The binder covers a largely hydrophobic, mostly helical surface on a putative transcriptional regulator from Natrialbaceae. Leucines line the middle of this surface, with two tyrosines at one end, a tryptophan at the other and charged residues along the rim.

Target sequence: MTATECGCGCDEPEVAYYDPLVDTLGILANKYALETISVIDAHGPMRFATLETHLPDASSSTLSSRLHELVDDGLATRTQYDEIPPRVEYELTERGHELRAALEPILEWSSAQEIPAD

Starting design, a 74-residue minibinder with three helices: SRREERRAALRAFIIILVRTLRFRRSERGRGDPERIAELKRLLKERGSRVNRLIPESVVEEFVDALIEFLDRLQ

This is the structural model for those sequences.
């Protein structure tokens, strides 16, 4: 019984080398995604209100979506503390920090000193 | 503004990168220099209109960093 397992591994597709990066980059292409991961990197563990403060032009529903995407992909964690009212905080995972570091070349370029601050 | 233009260029470039990587599915090997060089060539060709705003050296550094990140995921 324990010696005979269902050999259902044949249903699992072969993973292409780039597939994990494709999934992650798809999330980062969404508006405010790069900004969201950057705010969490700089201010985590943090509450949702902190994100709204740093990205005031984005709707709360958009920011909530960006956070859920990062959490679902394993780039951030959501922790709820038993308090009254409940406190929820977000923080990058180790993988999230590594991704943020990989983004540095393009993020540094996009904020180069020749770009006027708004 | 110039900042908004650069942000738009970043998003457009990431979209092109995603599409390019989808064409490269089922490739064997990891970090093979020939595959990485071909990826860089494809990104340059496909993103010529969009990534002209982004310096080529920045694109190359970013792609290199992403490949290193990908190699660490295993």
């Amino acid at each position: 019984m324990t010696a005979t397992e269902c050999g259902c591994g044949c249903d699992e597709p072969e993973v292409a080398y780039y597939d994990p990066l494709v999934d992650t980059l798809g999330i980062l292409a969404n508006k405010y995604a790069l900004e969201t991961i950057s705010v969490i990197d700089a201010h985590g563990p943090m509450r949702f209100a902190t994100l709204e403060t740093h990205l005031p032009d984005a709707s709360s529903s958009t920011l909530s979506s960006r956070l859920h995407e990062l959490v679902d992909d394993g780039l951030a964690t959501r922790t709820q503390y038993d308090e009254i009212p409940p406190r929820v905080e977000y923080e990058l995972t180790e993988r999230g920090h590594e991704l943020r570091a990989a983004l540095e070349p393009i993020l540094e370029w996009s904020s180069a000193q020749e770009i006027p601050a708004d | 503004s110039r900042r908004e233009e650069r942000r738009a260029a970043l998003r457009a470039f990431i979209i092109i990168l995603v599409r390019t990587l989808r064409f490269r599915r089922s490739e064997r090997g990891r970090g093979d220099p020939e595959r990485i060089a071909e990826l860089k060539r494809l990104l340059k060709e496909r993103g010529s209109r969009v990534n002209r705003l982004i310096p080529e050296s920045v694109v190359e550094e970013f792609v290199d960093a992403l490949i290193e990140f990908l190699d660490r995921l295993q």

All structures and effects on binding here are computed, not measured, and may be mistaken. Each trial makes replacements in the best design so far, the incumbent, and is compared with it.

What does R3I+F62Y do to the starting design? It comes out far behind in the prediction. Binder Arg3 has no lasting contact, while Phe62, in the third helix, rests against target Leu103 and Ile106. The variant cannot be placed reliably, so it is only an inference that this nonpolar patch rejects tyrosine's hydroxyl.

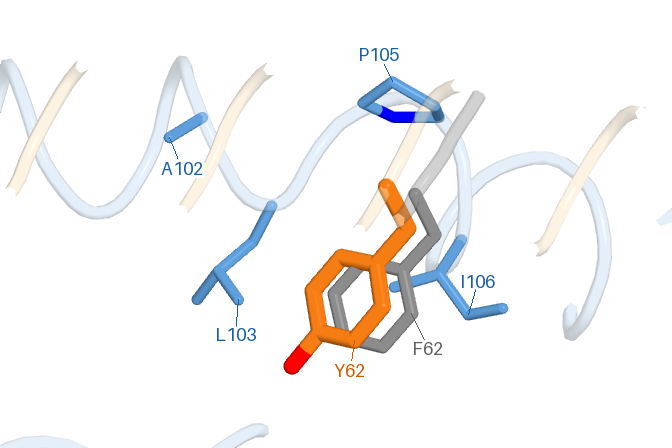
F62Y is shown with the old side chain gray, the new one orange, and target Ala102, Leu103, Pro105 and Ile106 blue. Dashes in these pictures mark polar contacts in a single prediction; the text follows the consensus of the predictions, so the two can differ.

How does L17R+F62I fare? The pair is predicted to weaken binding greatly. Binder Leu17, in the first helix, originally meets target Leu25. No dependable binding arrangement emerges, but burying a charge there and removing the ring at binder position 62 could each be costly.

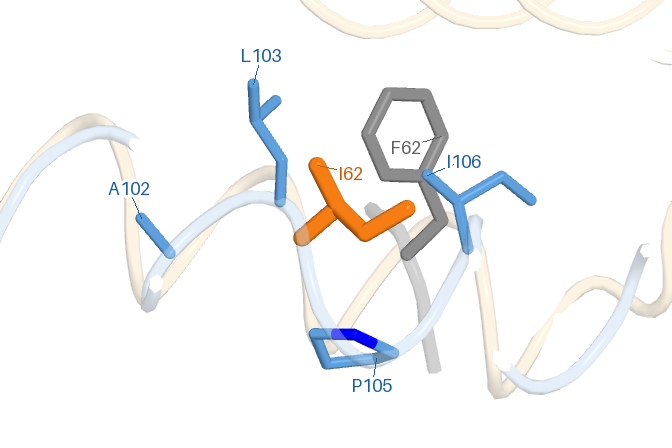
F62I appears beside target Leu103 and Ile106.

What follows from R7M+R22K? This trial comes out ahead in the prediction and becomes the incumbent. In the first helix, binder Met7 trades arginine's salt bridge with target Glu35 for packing against Leu34 and Glu35, which may suit a flexible, nonpolar chain. Binder Lys22 keeps the contact with target Val22, and binder Ile36 now reaches target Tyr17. Neither replacement can be credited alone.

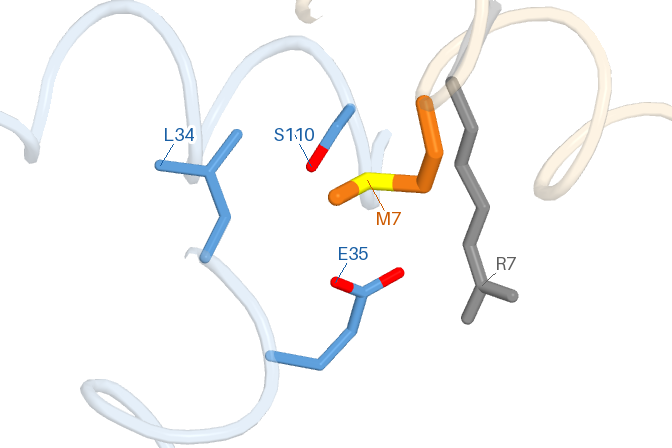
R7M is drawn with target Leu34, Glu35 and Ser110.

Does L53W+F69K help or hurt? It is predicted to weaken binding. Binder loop position 53 touches target Trp109 either way. In the third helix, Lys69 forms a salt bridge with target Glu98 and meets Ala102, but gives up phenylalanine's contacts with target Leu21, Arg95 and Leu99. The charge pair may not repay that lost packing.

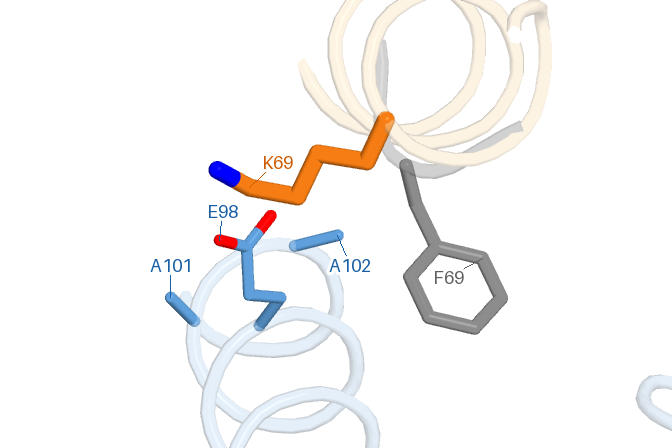
F69K is shown near target Glu98 and Ala102, with the old binder laid onto the new pose.

Where does K22F+R25W land? It falls behind the incumbent in the prediction. Binder Phe22 still meets target Val22, but binder Trp25, in a loop, only grazes the surface. Arginine's salt bridge to target Asp19 and its backbone hydrogen bond to Tyr18 disappear, suggesting that bulk is a poor substitute for polar pairing here.

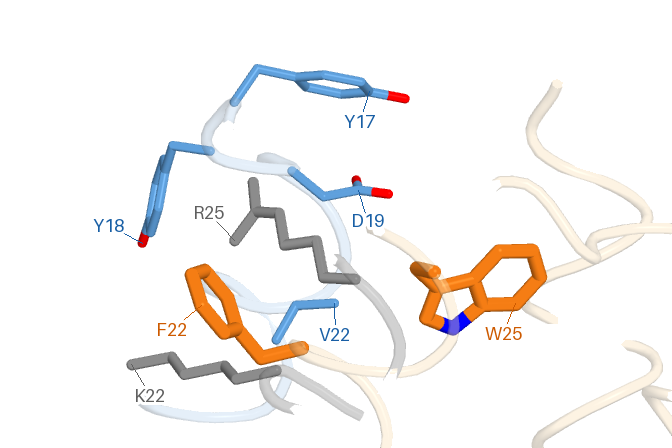
R25W+K22F appears near target Tyr18, Asp19 and Val22, with the old binder superimposed on the new pose.

What is the effect of M7I+K22G? Predicted binding is much weaker. Binder Ile7 loses methionine's packing against target Leu34 and scarcely reaches Glu35, while binder Gly22 hardly meets target Val22. Shorter reach may explain this, along with glycine's tendency to loosen a helix.

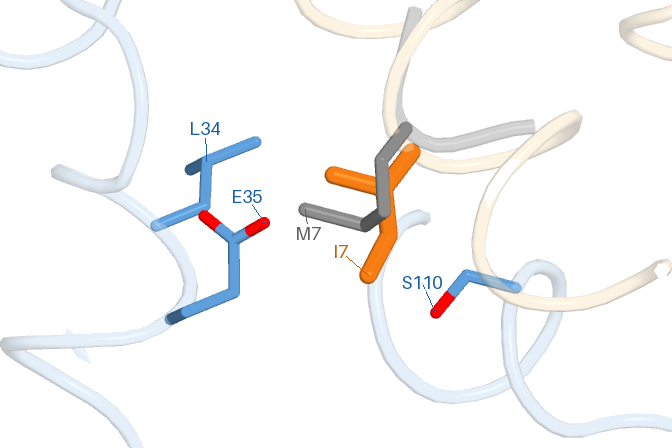
M7I is shown beside target Leu34, Glu35 and Ser110.

How does L21Y+L73I compare? The prediction puts it far behind. The binder's Leu21 fits against target Tyr18, Leu21 and Val22, whereas tyrosine retains only the leucine contact. Binder Arg25 also loses its salt bridge, so the larger ring may displace its neighbours. Binder position 73 keeps its contacts with target Pro20 and Arg95.

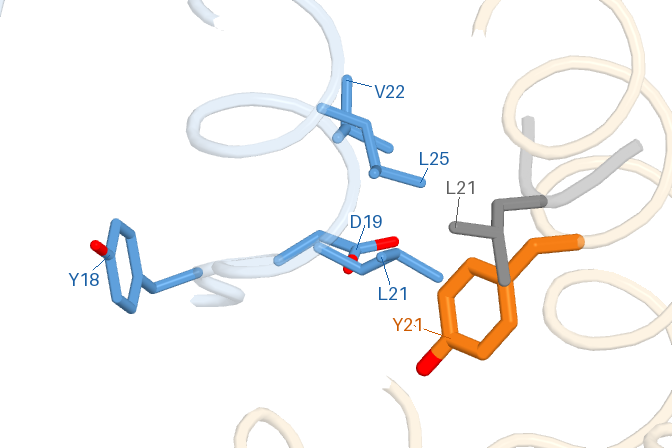
L21Y is drawn among target Tyr18, Leu21 and Val22.

What happens with F62I+L70I? Binding is predicted to weaken sharply. Binder Ile62 holds on to target Leu103 but loses Ala102 and Ile106, while binder Ile70 meets target Tyr17, Tyr18 and Leu21 just as leucine does. The missing ring is the likelier cause, even though binder Phe13 picks up a contact with target Ile106.

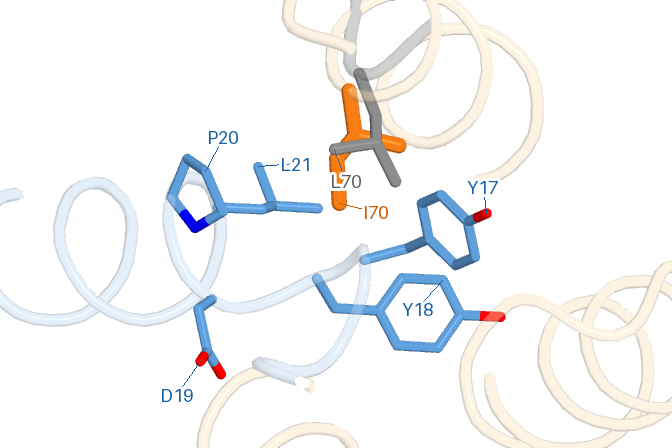
L70I appears beside target Tyr17, Tyr18 and Leu21.

How does the design respond to F62Y+D71G? It comes out far behind in the prediction. In the incumbent, Phe62 touches target Ala102, Leu103 and Ile106, and binder Asp71 hydrogen-bonds to target Tyr17. Glycine has no side chain to offer such a bond, but the variant's placement is too uncertain to reveal a cause.

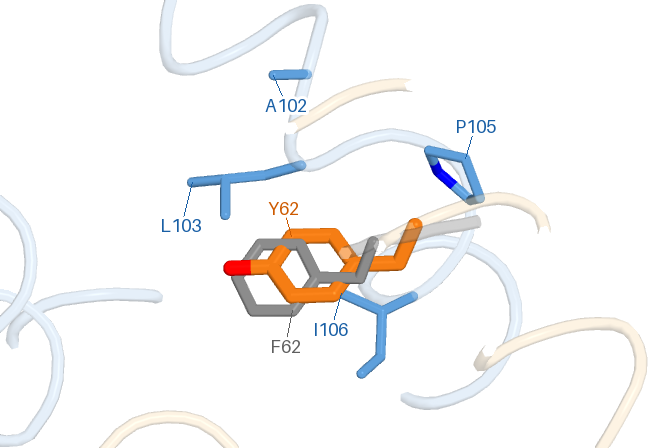
F62Y is drawn with target Ala102, Leu103 and Ile106.

What comes of F62M+A65Y+R72K? A large loss of binding is predicted. Binder Met62 keeps target Leu103 and Ile106 but not Ala102. Binder Tyr65 adds target Pro105 to alanine's contact with Ala102, and binder position 72 still only brushes target Glu98. Methionine may fill the space less well than a rigid ring, or tyrosine may crowd the helices.

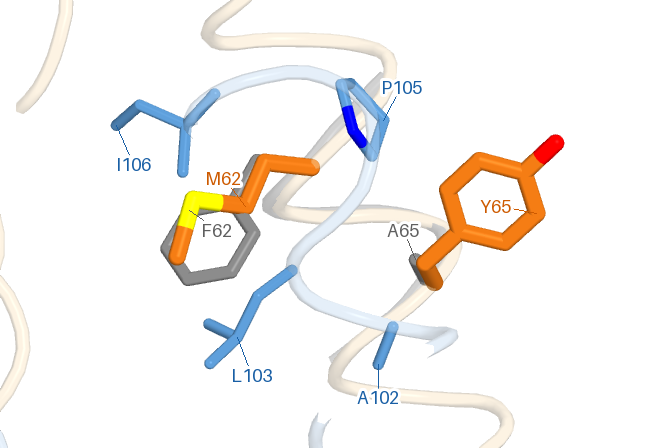
F62M+A65Y is shown against target Ala102, Leu103, Pro105 and Ile106.

Which way does P55G+L70E move the design? It falls behind in the prediction. Binder Gly55 loses proline's loop contact with target Trp109. Binder Glu70 keeps target Leu21 but leaves Tyr17 and Tyr18, and its negative charge lies near target Asp19. Both lost packing and repulsion could contribute.

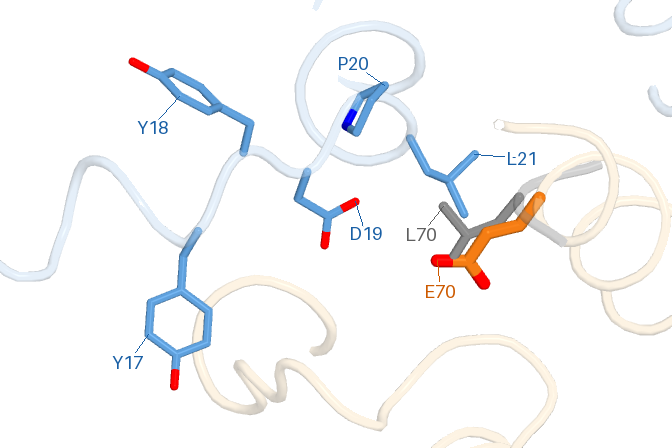
L70E appears near target Tyr17, Tyr18, Asp19 and Leu21.

What does G31P+F69Y bring? It is predicted to strengthen binding, and both replacements are carried forward. Where glycine only skims target Tyr17, binder Pro31 lies against Tyr17 and Tyr18, and may also stiffen its loop. Binder Tyr69 preserves the ring's contacts with target Leu21, Arg95, Glu98 and Leu99 while adding a hydrogen bond to Arg95. Binder Glu27 and Ile67 gain backbone hydrogen bonds with target Tyr17. The trial does not separate these contributions.

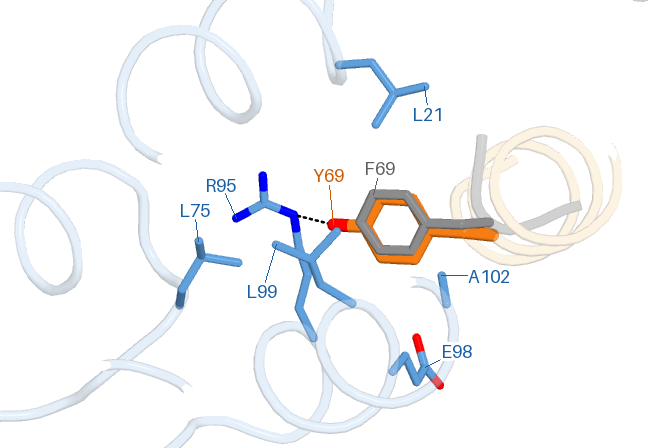
F69Y is drawn among target Leu21, Arg95, Glu98 and Leu99.

How does R6G+L53F+E61D turn out? It trails the new incumbent in the prediction. Binder Arg6, in the first helix, hydrogen-bonds to the backbone of target Trp109 and Ala112, and glycine forfeits both bonds. Binder Phe53 swaps packing for a backbone hydrogen bond to target Trp109, perhaps too little compensation. Binder Asp61 stays against target Pro105.

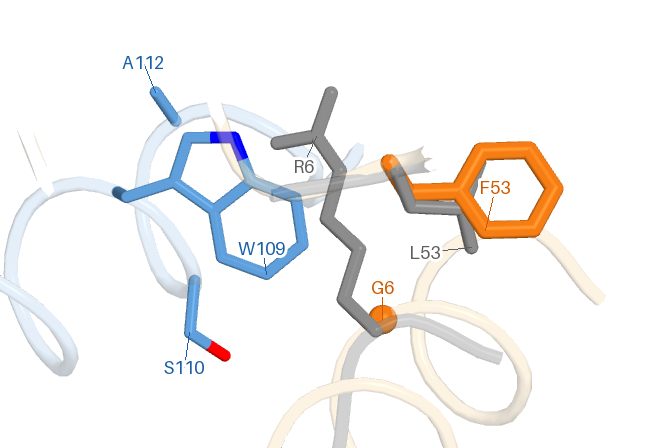
R6G+L53F is shown with target Trp109, Ser110 and Ala112.

What is the result of F62L+I67F? The pair is predicted to weaken binding. Binder Leu62 touches target Leu103 and Ile106, as phenylalanine does in this incumbent. In the same binder helix, Phe67 gains target Tyr18 but loses a backbone hydrogen bond to Tyr17. That bond or leucine's smaller size could account for the loss.

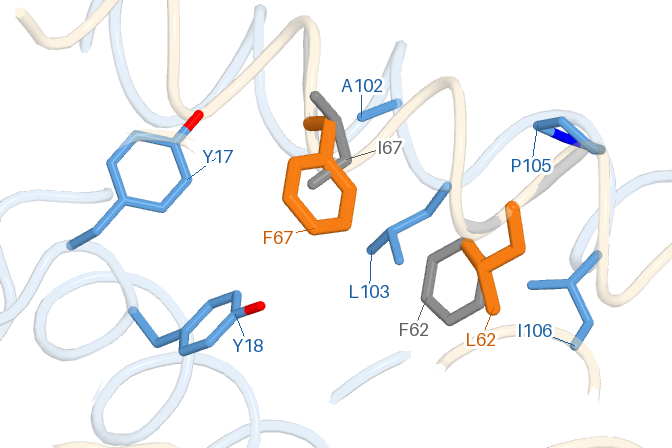
F62L+I67F appears with target Tyr17, Tyr18, Leu103 and Ile106.

And what of F62L+Y69F? This combination comes out far behind in the prediction. Both binder positions keep their packing partners, but Phe69 cannot make the hydroxyl's hydrogen bond to target Arg95. The drop exceeds that of F62L+I67F, which is consistent with a useful hydroxyl, although the variants also differ at binder position 67.

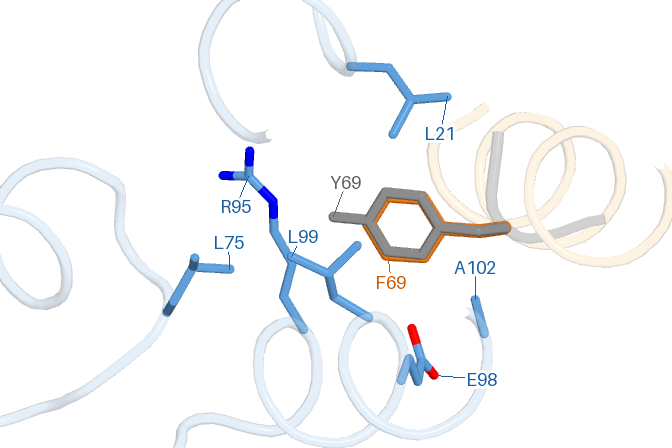
Y69F is drawn beside target Arg95, Glu98 and Leu99.

How does L17F+L66F perform? It is predicted to weaken binding substantially. Binder Phe17 adds target Leu21 to its contact with Leu25, and binder Phe66 spreads from target Leu21 to Leu25, Leu99, Ala102 and Leu103. These added contacts do not explain the outcome, though two large rings might overfill the centre of the interface.

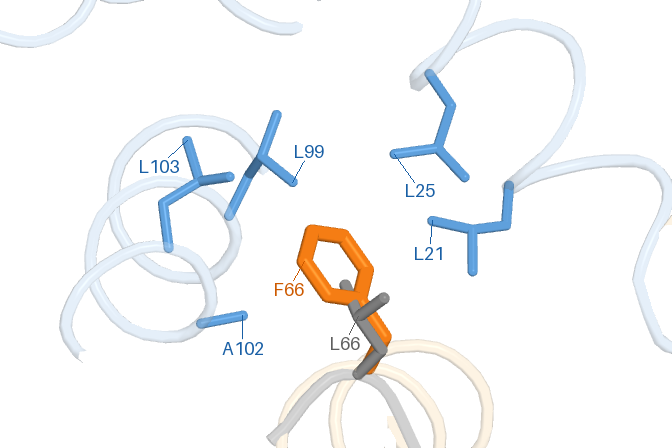
L66F is shown among target Leu21, Leu25, Leu99 and Leu103.

What difference does F62I+I67E make? It lands far behind the incumbent in the prediction. Binder Ile62 retains target Leu103 but no longer reaches Ile106. Binder Glu67 keeps isoleucine's contacts with target Tyr17 and adds packing and a hydrogen bond with Tyr18. Those gains apparently cannot offset the missing ring and the loss of binder Leu10's contact with target Trp109.

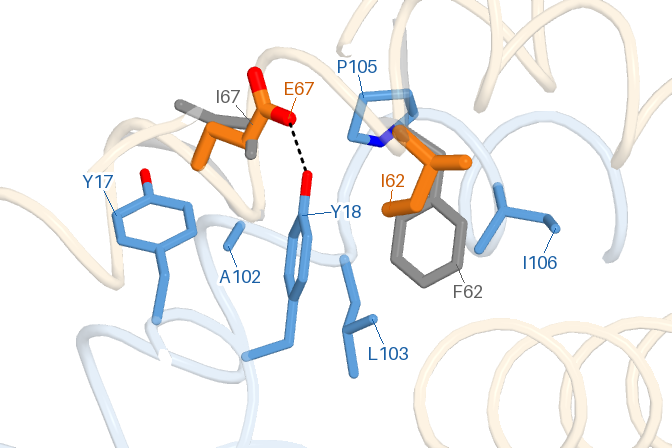
F62I+I67E is drawn with target Tyr17, Tyr18, Leu103 and Ile106.

Where does I14M+E61A+L70H stand? It comes out ahead in the prediction and takes over as the incumbent. Binder His70 retains leucine's contacts with target Tyr17, Tyr18, Pro20 and Leu21, and adds a hydrogen bond to the Tyr17 backbone. Binder Met14 keeps target Leu28 and Ala29 but leaves Leu25 and Leu34, while binder Ala61 still meets target Pro105. Histidine's ability to both pack and bond is a plausible reason, but no replacement is tested alone.

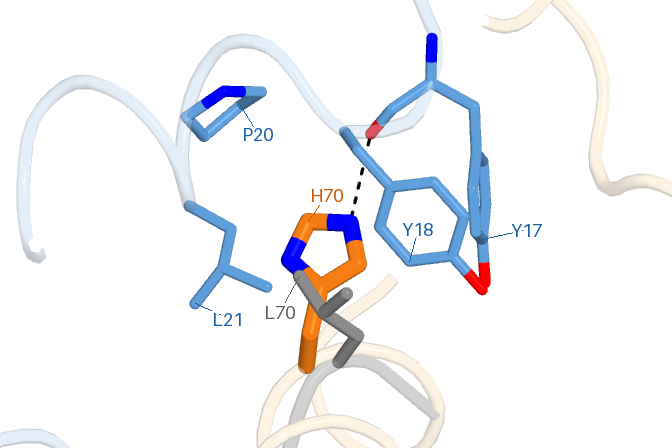
L70H appears beside target Tyr17, Tyr18, Pro20 and Leu21.

The best design overall carries R7M+I14M+R22K+G31P+E61A+F69Y+L70H. It comes out far ahead of the starting design in the prediction, and its interface is modelled with confidence.

Final design: SRREERMAALRAFMIILVRTLKFRRSERGRPDPERIAELKRLLKERGSRVNRLIPESVVEAFVDALIEYHDRLQ

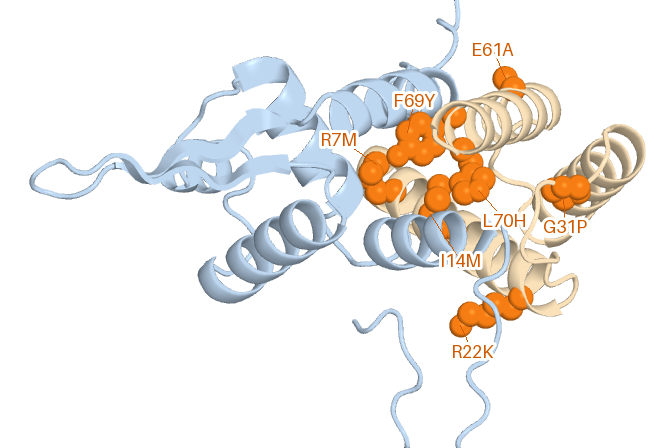
The final complex is shown with the target pale blue, the binder pale orange, and side chains that differ from the start as orange spheres.

What, then, does this target want from a binder? Because replacements always come in groups, the preferences are inferred. In the centre, the predictions favor phenylalanine at binder position 62, against target Ala102, Leu103 and Ile106: every trial with tyrosine, isoleucine, methionine or leucine there falls behind. They also favor leucine over aromatic rings at binder positions 17, 21 and 66, around target Leu21 and Leu25.

Toward the target's tyrosines, the predictions favor rings that both pack and hydrogen-bond, with binder Tyr69 at target Arg95 and binder His70 at target Tyr17, supported by a proline at binder position 31. Along the rim they favor long side chains: binder Arg6 for the target backbone near Trp109, binder Met7 for target Leu34 and Glu35, and binder Arg25 for target Asp19. They disfavor charges at binder packing positions 17, 69 and 70, and glycine in place of side chains that reach the target.